Student: The target is the PepSY domain-containing protein from Phyllobacteriaceae, and the binder is an antibody Fv, each chain numbered sequentially from its first residue.
Target sequence: MRQMLIALAATAGFTAAAFAQPPRDARPLSEILATIEASGDVAYFDEVEWDSDGYWEIEYYRADGGKVKIDVDPVSGETRR
Starting heavy (H:) and light (L:) chains: VH: EVQLVESGGGLVQPGGSLRLSCAASGFSINILGVHWVRQAPGKGLEWVASIVPRSGRKSYADSVKGRFTISADTSKNTAYLQMNSLRAEDTAVYYCARRNEDYTFYWGQGTLVTVSS VL: DIQMTQSPSSLSASVGDRVTITCRASQSVLFFVAWYQQKPGKAPKLLIYSADDLESGVPSRFSGSRSGTDFTLTISSLQPEDFATYYCQQDFTLRWTFGQGTKVEIK

Co-folded model of the target and the binder:
């Protein structure tokens, strides 16, 4: 029973480890943030976090105070929600 | 509940001046910015200017830069478009519009500006 | 500025037809694209925001989609009240830009 739980955790850990960092062919994070800043509508970035599901989670405030939450594919730079 | 009402349109000669008003209710223009968008007869929509009063950021379309000035009076919850050196091609319905935090938009009904001799 | 290239400029369709209108951004605008319907003498009416989110009160026959910088408005079954001009808009930047418009006419 306990070893089966450990195996499930190891499998989940391996899946999480497969997405523990951006892939080698990922765009630089600086390029992704620069694309967002090119809007001219960023007051500041509140959060930039690598998500184990394989994407960047980015939160920023627009110049008018509106909050934006987006998930960005590290390779293509495309947004998803 | 949210409402934008444009006013100040009319007939004006080339080279003349006109000031449009966009009175907002149901939100504060200090928090969320205001945009002016125009539509010439039979033509598409053209963004003209924007202001975000909190940051003081203003932006203008190249076609109006140097001739139009956007401003806001937050105590009256009203944005303005001062239009100088008017030309025939400035003839249009002028809308004010607002971007919401939820990514939606509100539009006013528009005010007609006619520039002709 | 970001160009929004909309096509077609006009189309003729019958009631019940599936109608597709496309808009291409000249550079990335993320998901910040809206679609509007406009009837003569009226302000634009928001249909779709954030590329694929349906505005409250808009019939479910309207939908939006995105692939990279290509955006699509679809009317799954055209109704008599849908004859109008449609515009895409990017609001990724404070300098909004609009597509040229697509006039949908009854065949």
């Amino acid at each position: 029973m306990r070893q089966m739980l450990i195996a499930l955790a190891a499998t989940a850990g391996f899946t999480a480890a497969a997405f523990a960092q951006p892939p080698r062919d990922a765009r630089p994070l600086s390029e992704i943030l620069a694309t967002i800043e090119a809007s001219g509508d960023v007051a500041y970035f509140d959060e930039v976090e690598w998500d184990s599901d394989g994407y960047w989670e980015i939160e920023y405030y627009r110049a008018d105070g509106g909050k934006v939450k987006i998930d960005v594919d590290p390779v293509s730079g495309e947004t998803r929600r | 509940e949210v409402q934008l009402v444009e006013s100040g349109g009319g007939l004006v000669q080339p080279g003349g001046s006109l000031r449009l008003s966009c009175a907002a209710s149901g939100f504060s223009i200090n928090i969320l910015g205001v945009h002016w968008v125009r539509q010439a007869p039979g033509k598409g929509l053209e963004w003209v200017a924007s202001i975000v009063p909190r940051s003081g950021r203003k932006s203008y379309a190249d076609s109006v830069k140097g001739r139009f000035t956007i401003s806001a009076d937050t105590s009256k919850n009203t944005a303005y478009l001062q239009m100088n050196s008017l030309r025939a091609e400035d003839t249009a319905v002028y809308y004010c519009a607002r971007r919401n935090e939820d990514y939606t938009f509100y539009w006013g009904q528009g005010t007609l500006v006619t520039v002709s001799s | 500025d970001i160009q929004m290239t909309q096509s077609p400029s006009s189309l003729s369709a019958s009631v019940g037809d599936r109608v597709t209108i496309t808009c291409r951004a000249s550079q990335s605008v993320l998901f910040f694209v809206a679609w509007y319907q406009q009837k003569p003498g009226k302000a634009p009416k928001l249909l779709i925001y954030s590329a694929d989110d349906l505005e409250s009160g808009v019939p479910s026959r309207f939908s939006g989609s995105r692939s990279g910088t290509d955006f699509t408005l679809t009317i799954s079954s055209l109704q008599p009240e849908d004859f109008a001009t449609y515009y895409c808009q990017q609001d990724f930047t404070l300098r909004w830009t609009f597509g040229q418009g697509t006039k949908v006419e009854i065949k």
The structures and the verdicts on binding in this conversation all come from computation; no affinity has been measured. Is L:p.Thr93Ser, in CDR-L3, predicted to improve binding to the target? In the parent, L:Thr93 packs against target Ser39.

Tutor: Yes, binding is predicted to improve, so this variant becomes the parent. L:Ser93 now hydrogen-bonds to target Asp41, and neighbouring L:Leu94 also reaches target Ala63. Serine is smaller than threonine but keeps the hydroxyl, which probably suits a spot beside an acid.

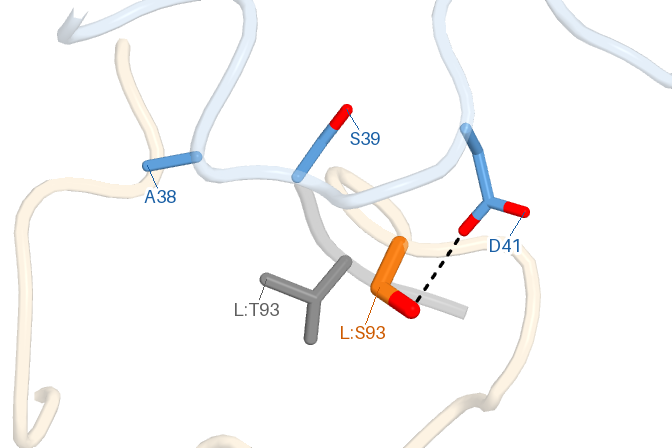
L:p.Thr93Ser near target Ala38, Ser39 and Asp41, with the old side chain in gray, the new one in orange and the target's residues in blue. Only one of the repeated predictions is pictured each time, with dashes for its possible hydrogen bonds; the text follows the consensus of the predictions, so the two can differ.

Student: Next, L:p.Phe31Thr + L:p.Ser93Trp. L:Phe31, in CDR-L1, packs on target Ile70, Thr79 and Arg81, while L:Ser93 holds its hydrogen bond to target Asp41. Is this variant predicted to bind less or more avidly than the parent?

Tutor: Far less avidly, by prediction, so the parent stays. The model can't place this variant reliably, which leaves no new contacts to interpret. One mutation removes a large aromatic and the other adds one where a small residue sat; either could be to blame.

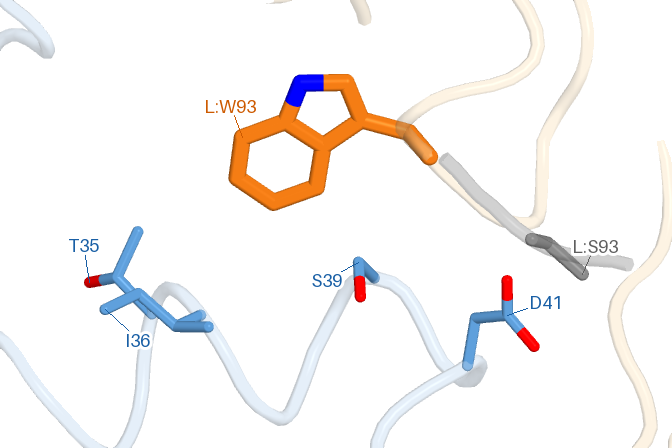
L:p.Ser93Trp near target Thr35, Ile36, Ser39 and Asp41.

Student: Can I order L:p.Ser50Arg + L:p.Ser93Arg without worrying about losing binding? L:Ser50, in CDR-L2, hydrogen-bonds to target Arg81, and L:Ser93 to target Asp41.

Tutor: No, predicted binding drops sharply, and the parent is unchanged. Again there is no dependable placement to read. At position 50, a new positive charge would face target Arg81, so repulsion is a plausible cost, but the pair can't be separated.

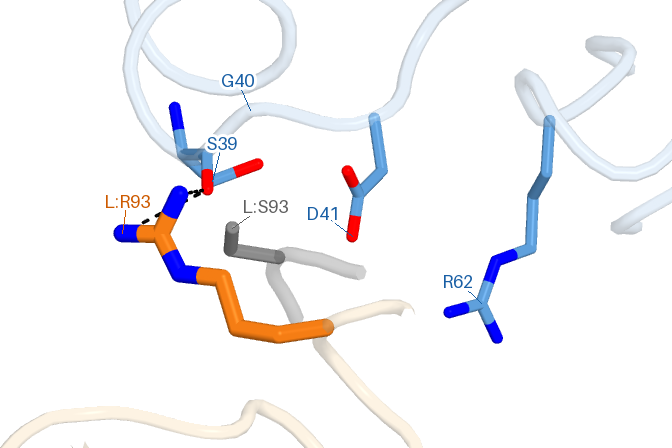
L:p.Ser93Arg near target Ser39, Gly40, Asp41 and Arg62.

Student: If you tried H:p.Arg99Lys + L:p.Leu94Val, what would you anticipate for binding? H:Arg99, in CDR-H3, packs on target Arg62 despite their like charges. L:Leu94, in CDR-L3, packs on target Asp41, Ala63 and Asp64, and its backbone hydrogen-bonds to Asp41.

Tutor: A steep decline is predicted, so the parent stays. Both mutations are conservative, one keeping the charge and the other the greasy character, and with no reliable pose the contacts can't explain the loss.

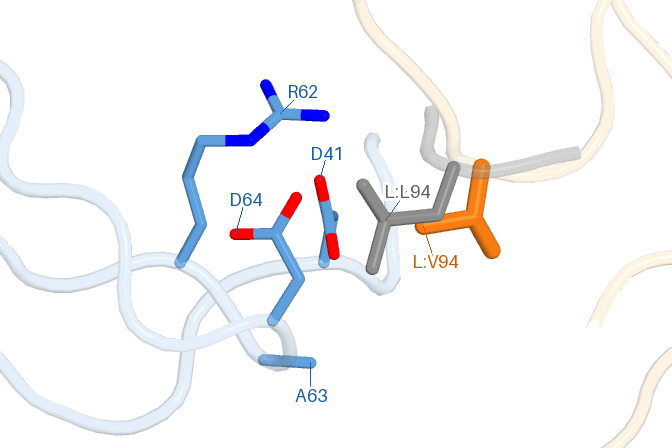
L:p.Leu94Val near target Asp41, Arg62, Ala63 and Asp64.

Student: Does L:p.Phe32Leu improve predicted binding? L:Phe32, in CDR-L1, packs on target Val68.

Tutor: Yes, the computed result is better, and this variant is the new parent. L:Leu32 still packs on target Val68. Around it, H:Tyr103 gains contact with Val68 and a hydrogen bond to the backbone of target Lys69, and L:Leu30 reaches target Tyr60, though L:Phe31 loses target Thr79. A smaller, still greasy side chain may let its neighbours settle closer.

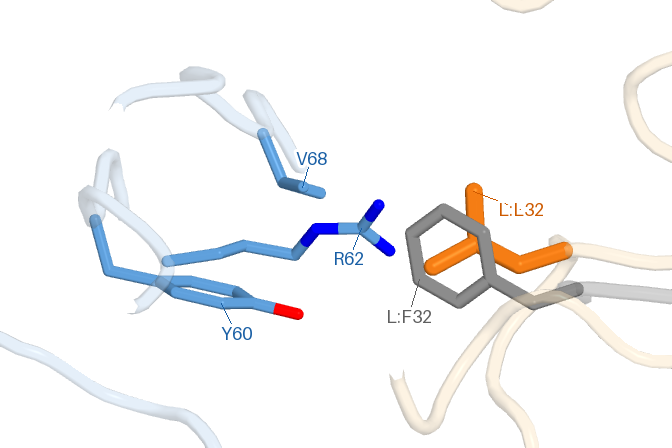
L:p.Phe32Leu near target Tyr60, Arg62 and Val68.

Student: Now L:p.Phe92Tyr, in CDR-L3. L:Phe92 packs on target Ile36, Ala38 and Ser39. Would the variant bind less or more avidly than the parent?

Tutor: Much less avidly, according to the prediction; the parent stands. L:Tyr92 keeps its packing on target Ala38 and Ser39 and even gains hydrogen bonds to the backbones of target Thr35, Ile36 and Ser39. It loses the packing on Ile36, however, and L:Leu32 loses Val68. The added hydroxyl probably fits poorly in a greasy contact.

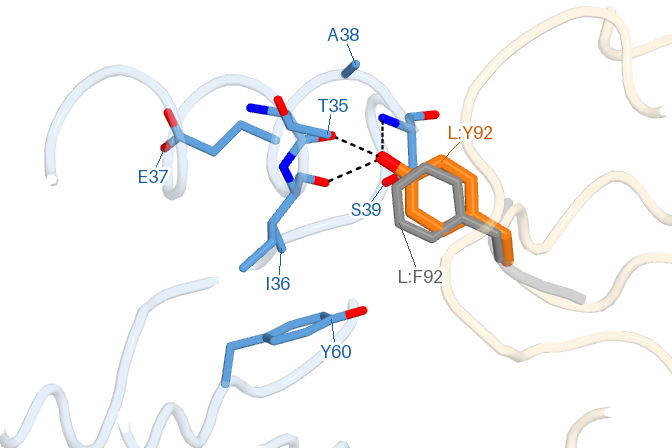
L:p.Phe92Tyr near target Thr35, Ile36, Glu37, Ala38, Ser39 and Tyr60.

Student: Can I order H:p.Leu32Asp + L:p.Leu94Phe and expect binding to hold? H:Leu32, in CDR-H1, packs on target Asp64 and shares a backbone-to-backbone hydrogen bond with it. L:Leu94 packs on target Asp41, Ala63 and Asp64, with its backbone hydrogen bond to Asp41.

Tutor: No, a large loss is predicted, and the parent is kept. The variant has no trustworthy pose. An aspartate at H:32 would bring negative charge towards target Asp64, a likely source of repulsion, but the contribution of L:Phe94 remains unknown.

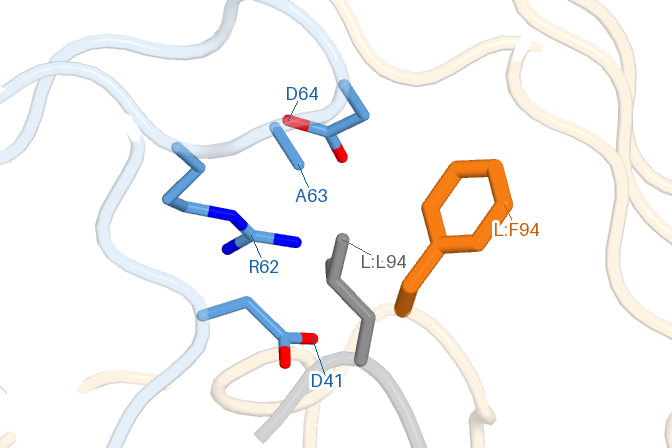
L:p.Leu94Phe near target Asp41, Arg62, Ala63 and Asp64.

Student: What outcome would you anticipate for H:p.Arg99Thr + L:p.Leu30Ile? H:Arg99 packs on target Arg62. L:Leu30, in CDR-L1, packs on target Tyr60, Ile70 and Thr79.

Tutor: A decline is predicted, so the parent carries on. H:Thr99 hydrogen-bonds to target Asp64, while L:Ile30 keeps Ile70 and Thr79 but loses Tyr60. The backbone hydrogen bond between H:Leu32 and Asp64 also disappears. Giving up arginine's positive charge near acidic residues may hurt, though the pair hides which mutation matters.

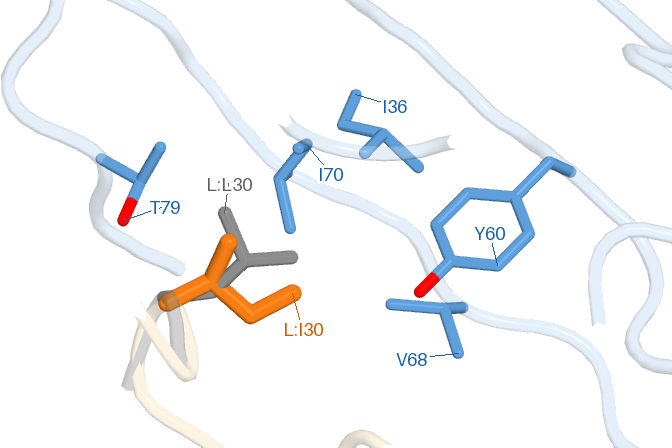
L:p.Leu30Ile near target Ile36, Tyr60, Val68, Ile70 and Thr79.

Student: Is L:p.Phe31Gln predicted to improve binding? L:Phe31 currently packs on target Val68, Ile70 and Arg81.

Tutor: No, it comes out roughly neutral, and the parent is retained. L:Gln31 gives up those three contacts but packs on target Thr79 and hydrogen-bonds to it. A polar contact seems to make up for the lost greasy ones.

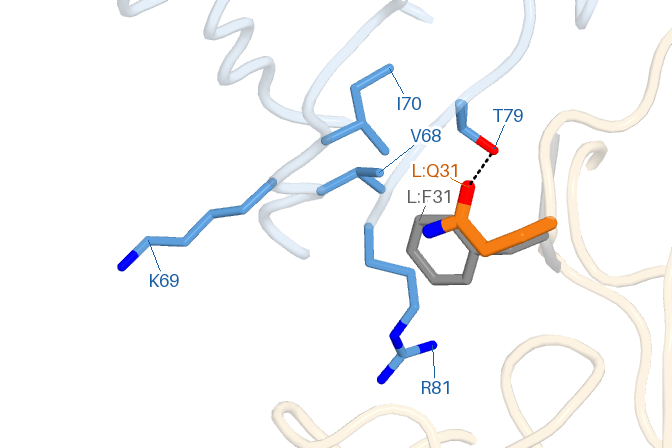
L:p.Phe31Gln near target Val68, Lys69, Ile70, Thr79 and Arg81.

Student: And H:p.Val52Ala + H:p.Arg99Ser? H:Val52, in CDR-H2, packs on target Asp64, and H:Arg99 on target Arg62. Less or more avid than the parent?

Tutor: Far less avid, by prediction, so the parent remains. H:Ala52 makes only marginal contact with target Ala63 and Asp64. H:Ser99 packs on Asp64 and hydrogen-bonds to it, but H:Arg57 loses its packing on Ala63. Both side chains shrink, which probably leaves the heavy chain with a thinner grip; their shares can't be divided.

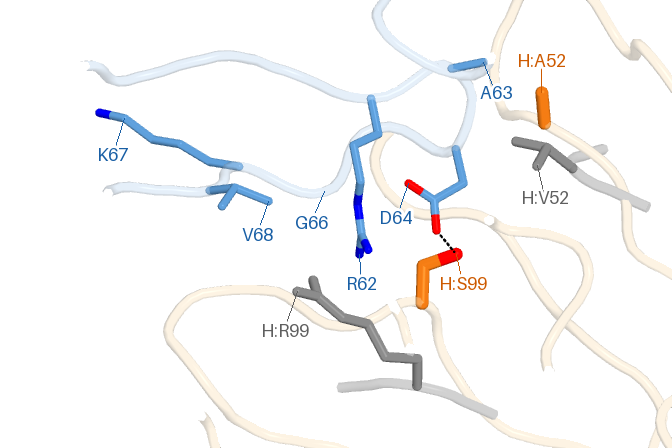
H:p.Val52Ala and H:p.Arg99Ser near target Arg62, Ala63, Asp64, Gly66, Lys67 and Val68.

Student: Can I order H:p.Gly33Ala + H:p.Thr104Val without fearing a loss? Neither H:Gly33, in CDR-H1, nor H:Thr104, in CDR-H3, has a steady contact with the target.

Tutor: Yes, binding is predicted to improve, and this variant becomes the parent. H:Ala33 only grazes target Asp64, and H:Val104 still touches nothing steadily. H:Tyr103 gains a hydrogen bond to the backbone of target Lys67 but loses Val68, and other heavy-chain contacts with Asp64 and Arg62 vanish. The contacts don't explain the gain, and neither mutation can claim it alone.

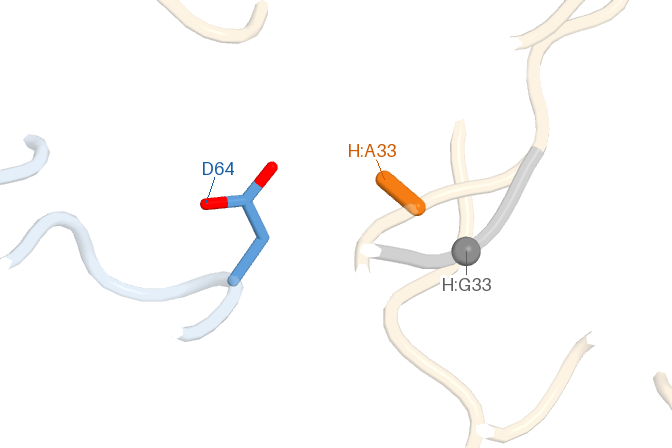
H:p.Gly33Ala near target Asp64.

Student: If you tried H:p.Arg99Phe in this parent, what would you anticipate? H:Arg99 now sits near target Arg62, a like charge, without packing on it.

Tutor: A large decline is predicted, so the parent stays. H:Phe99 finds no steady contact, and three links to target Asp41 are lost: the salt bridge from H:Arg57 and the hydrogen bonds from L:Ser93 and the backbone of L:Leu94. An uncharged ring probably suits this acidic neighbourhood poorly.

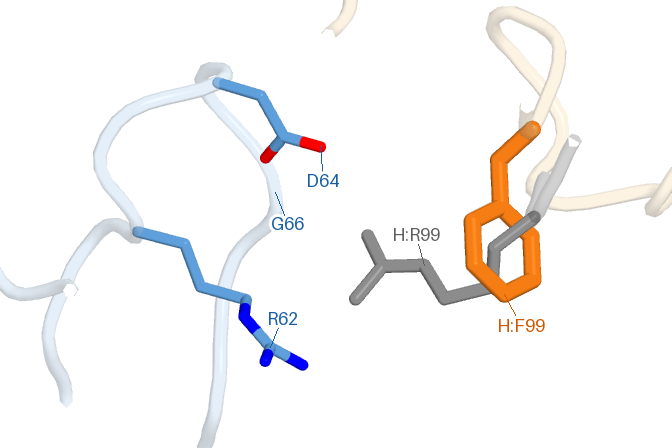
H:p.Arg99Phe near target Arg62, Asp64 and Gly66.

Student: Does L:p.Leu94Tyr improve predicted binding? L:Leu94 packs on target Asp41 and Asp64, and its backbone hydrogen-bonds to Asp41.

Tutor: No, it makes predicted binding worse, and the parent holds. L:Tyr94 packs on target Gly40 and Asp41, but its backbone hydrogen bond and the one from L:Ser93 are both gone. H:Arg99 does gain a salt bridge with Asp64, evidently not enough to compensate. The larger ring may crowd the loop.

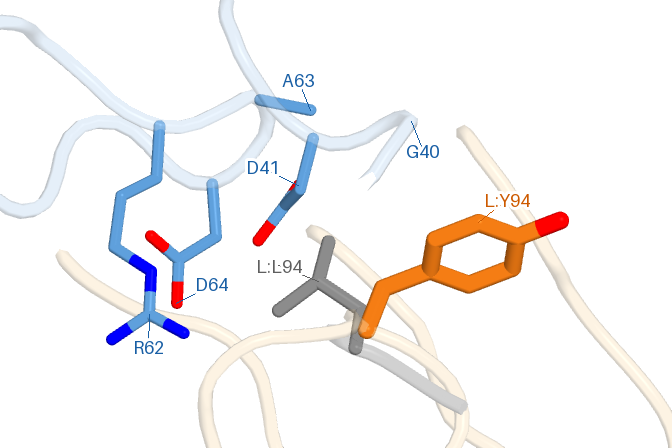
L:p.Leu94Tyr near target Gly40, Asp41, Arg62, Ala63 and Asp64.

Student: How about L:p.Arg95Ala, also in CDR-L3? L:Arg95 has only a marginal contact with target Asp41. Less or more avid?

Tutor: About equally avid, by prediction, so the parent is kept. L:Ala95 is just as marginal against Asp41, while H:Arg99 gains a salt bridge with target Asp64. A side chain that did little is probably cheap to trim.

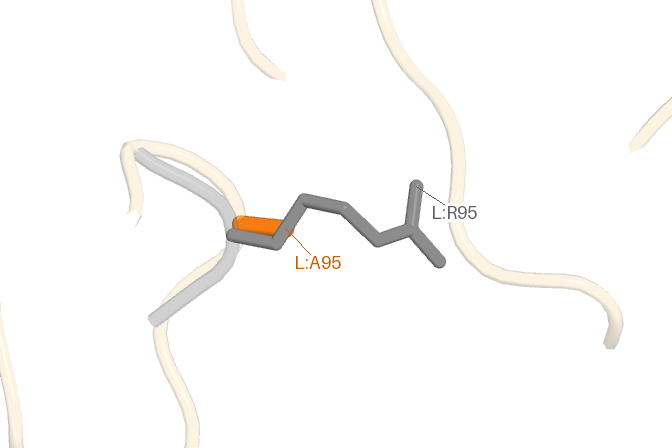
L:p.Arg95Ala, with no target residue close enough to be drawn.

Student: Can I order L:p.Phe92Asp without worrying? L:Phe92 packs on target Ile36 and Ser39.

Tutor: No, predicted binding falls steeply, and the parent is unchanged. L:Asp92 lies against target Asp41, another negative charge, and H:Arg57 loses its salt bridge with that same residue. Swapping a greasy ring for a charge that meets its like is the probable cause.

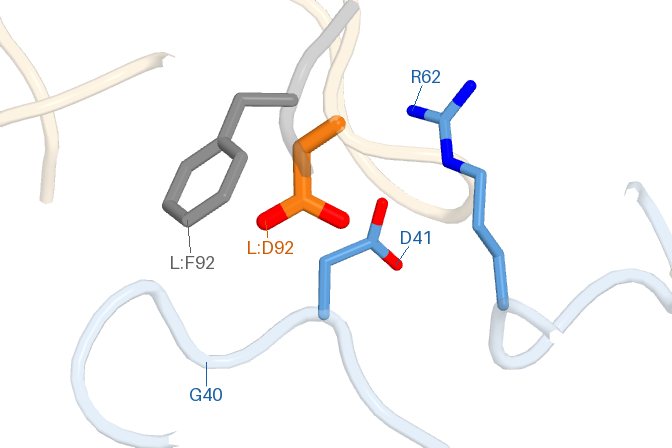
L:p.Phe92Asp near target Gly40, Asp41 and Arg62, with the old binder laid onto the new pose.

Student: What would you anticipate for H:p.Arg57Phe + L:p.Arg95Asn? H:Arg57, in CDR-H2, forms a salt bridge with target Asp41, hydrogen-bonds to the backbone of target Gly40 and packs on target Ala63. L:Arg95 barely meets Asp41.

Tutor: A large decline is predicted, and the parent stays. Neither new residue makes a steady contact, and the hydrogen bonds to Asp41 from L:Ser93 and the backbone of L:Leu94 are lost too. Phenylalanine can't replace arginine's charge, a likely cost, though the pair leaves the shares unproven.

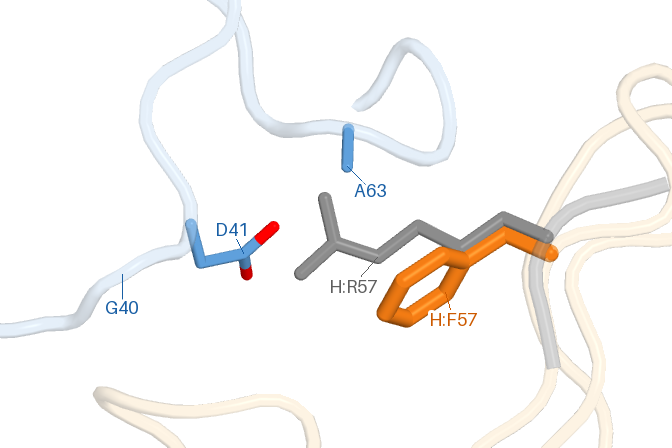
H:p.Arg57Phe near target Gly40, Asp41 and Ala63.

Student: Is L:p.Phe92Asn predicted to improve binding? It replaces the same packing on target Ile36 and Ser39.

Tutor: No, predicted binding is far worse, so the parent is kept. L:Asn92 only skims target Ser39, Asp41, Tyr60 and Arg62, and H:Arg57 loses its salt bridge with Asp41. A small polar side chain probably can't replace the greasy ring.

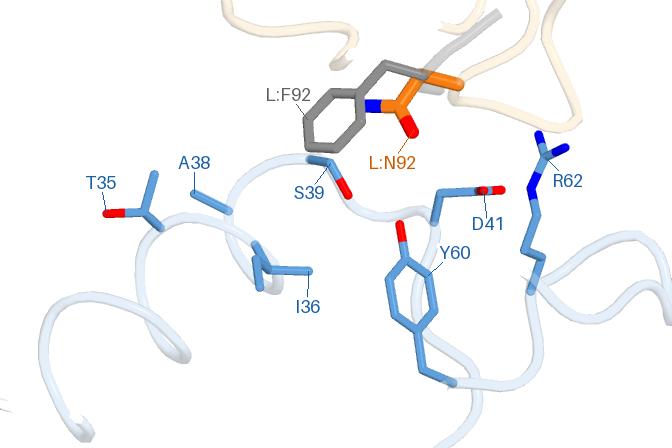
L:p.Phe92Asn near target Thr35, Ile36, Ala38, Ser39, Asp41, Tyr60 and Arg62.

Student: Which design ends up best?

Tutor: The last parent, carrying L:p.Thr93Ser, L:p.Phe32Leu, H:p.Gly33Ala and H:p.Thr104Val. It is predicted to bind far better than the starting design.
Final heavy and light chains: VH: EVQLVESGGGLVQPGGSLRLSCAASGFSINILAVHWVRQAPGKGLEWVASIVPRSGRKSYADSVKGRFTISADTSKNTAYLQMNSLRAEDTAVYYCARRNEDYVFYWGQGTLVTVSS VL: DIQMTQSPSSLSASVGDRVTITCRASQSVLFLVAWYQQKPGKAPKLLIYSADDLESGVPSRFSGSRSGTDFTLTISSLQPEDFATYYCQQDFSLRWTFGQGTKVEIK

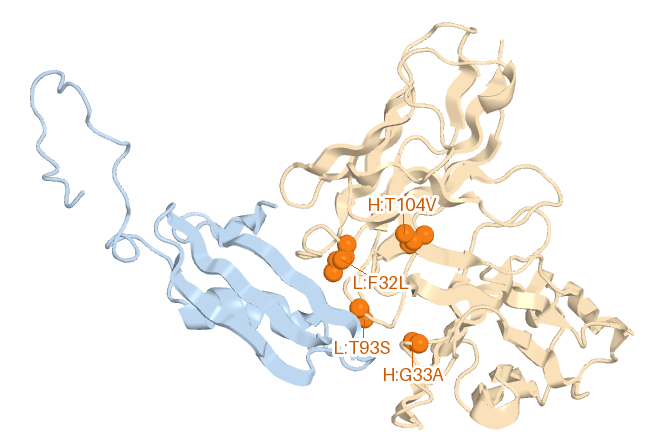
The whole final complex, with the target in pale blue, the binder in pale orange and the side chains that differ from the start as orange spheres.

Student: So what does this target want from a binder?

Tutor: The predictions favor a greasy aromatic at L:92 against target Ile36 and Ser39: tyrosine, aspartate and asparagine each fail there alone. They favor small serine at L:93, beside target Asp41, and leucine over phenylalanine at L:32. Leucine at L:94 looks best kept; tyrosine alone is worse, and valine and phenylalanine fail in pairs.

On the heavy chain, keep arginine at H:99. Phenylalanine fails alone, and lysine, threonine and serine fail in pairs; lysine keeps the charge, so charge may not be the whole story. Arginine at H:57 suits target Asp41, though its only replacement was tested in a pair. L:Asp52 and L:Asp53 form salt bridges with target Arg81, and L:Asp91 with target Arg62; these acids look worth keeping, but were never varied.

There is freedom at L:31, where glutamine is neutral, and at L:95, where alanine is. Avoid placing negative charge near target Asp41 or Asp64, or positive charge near Arg81, though only the Asp41 case was seen in a single mutation.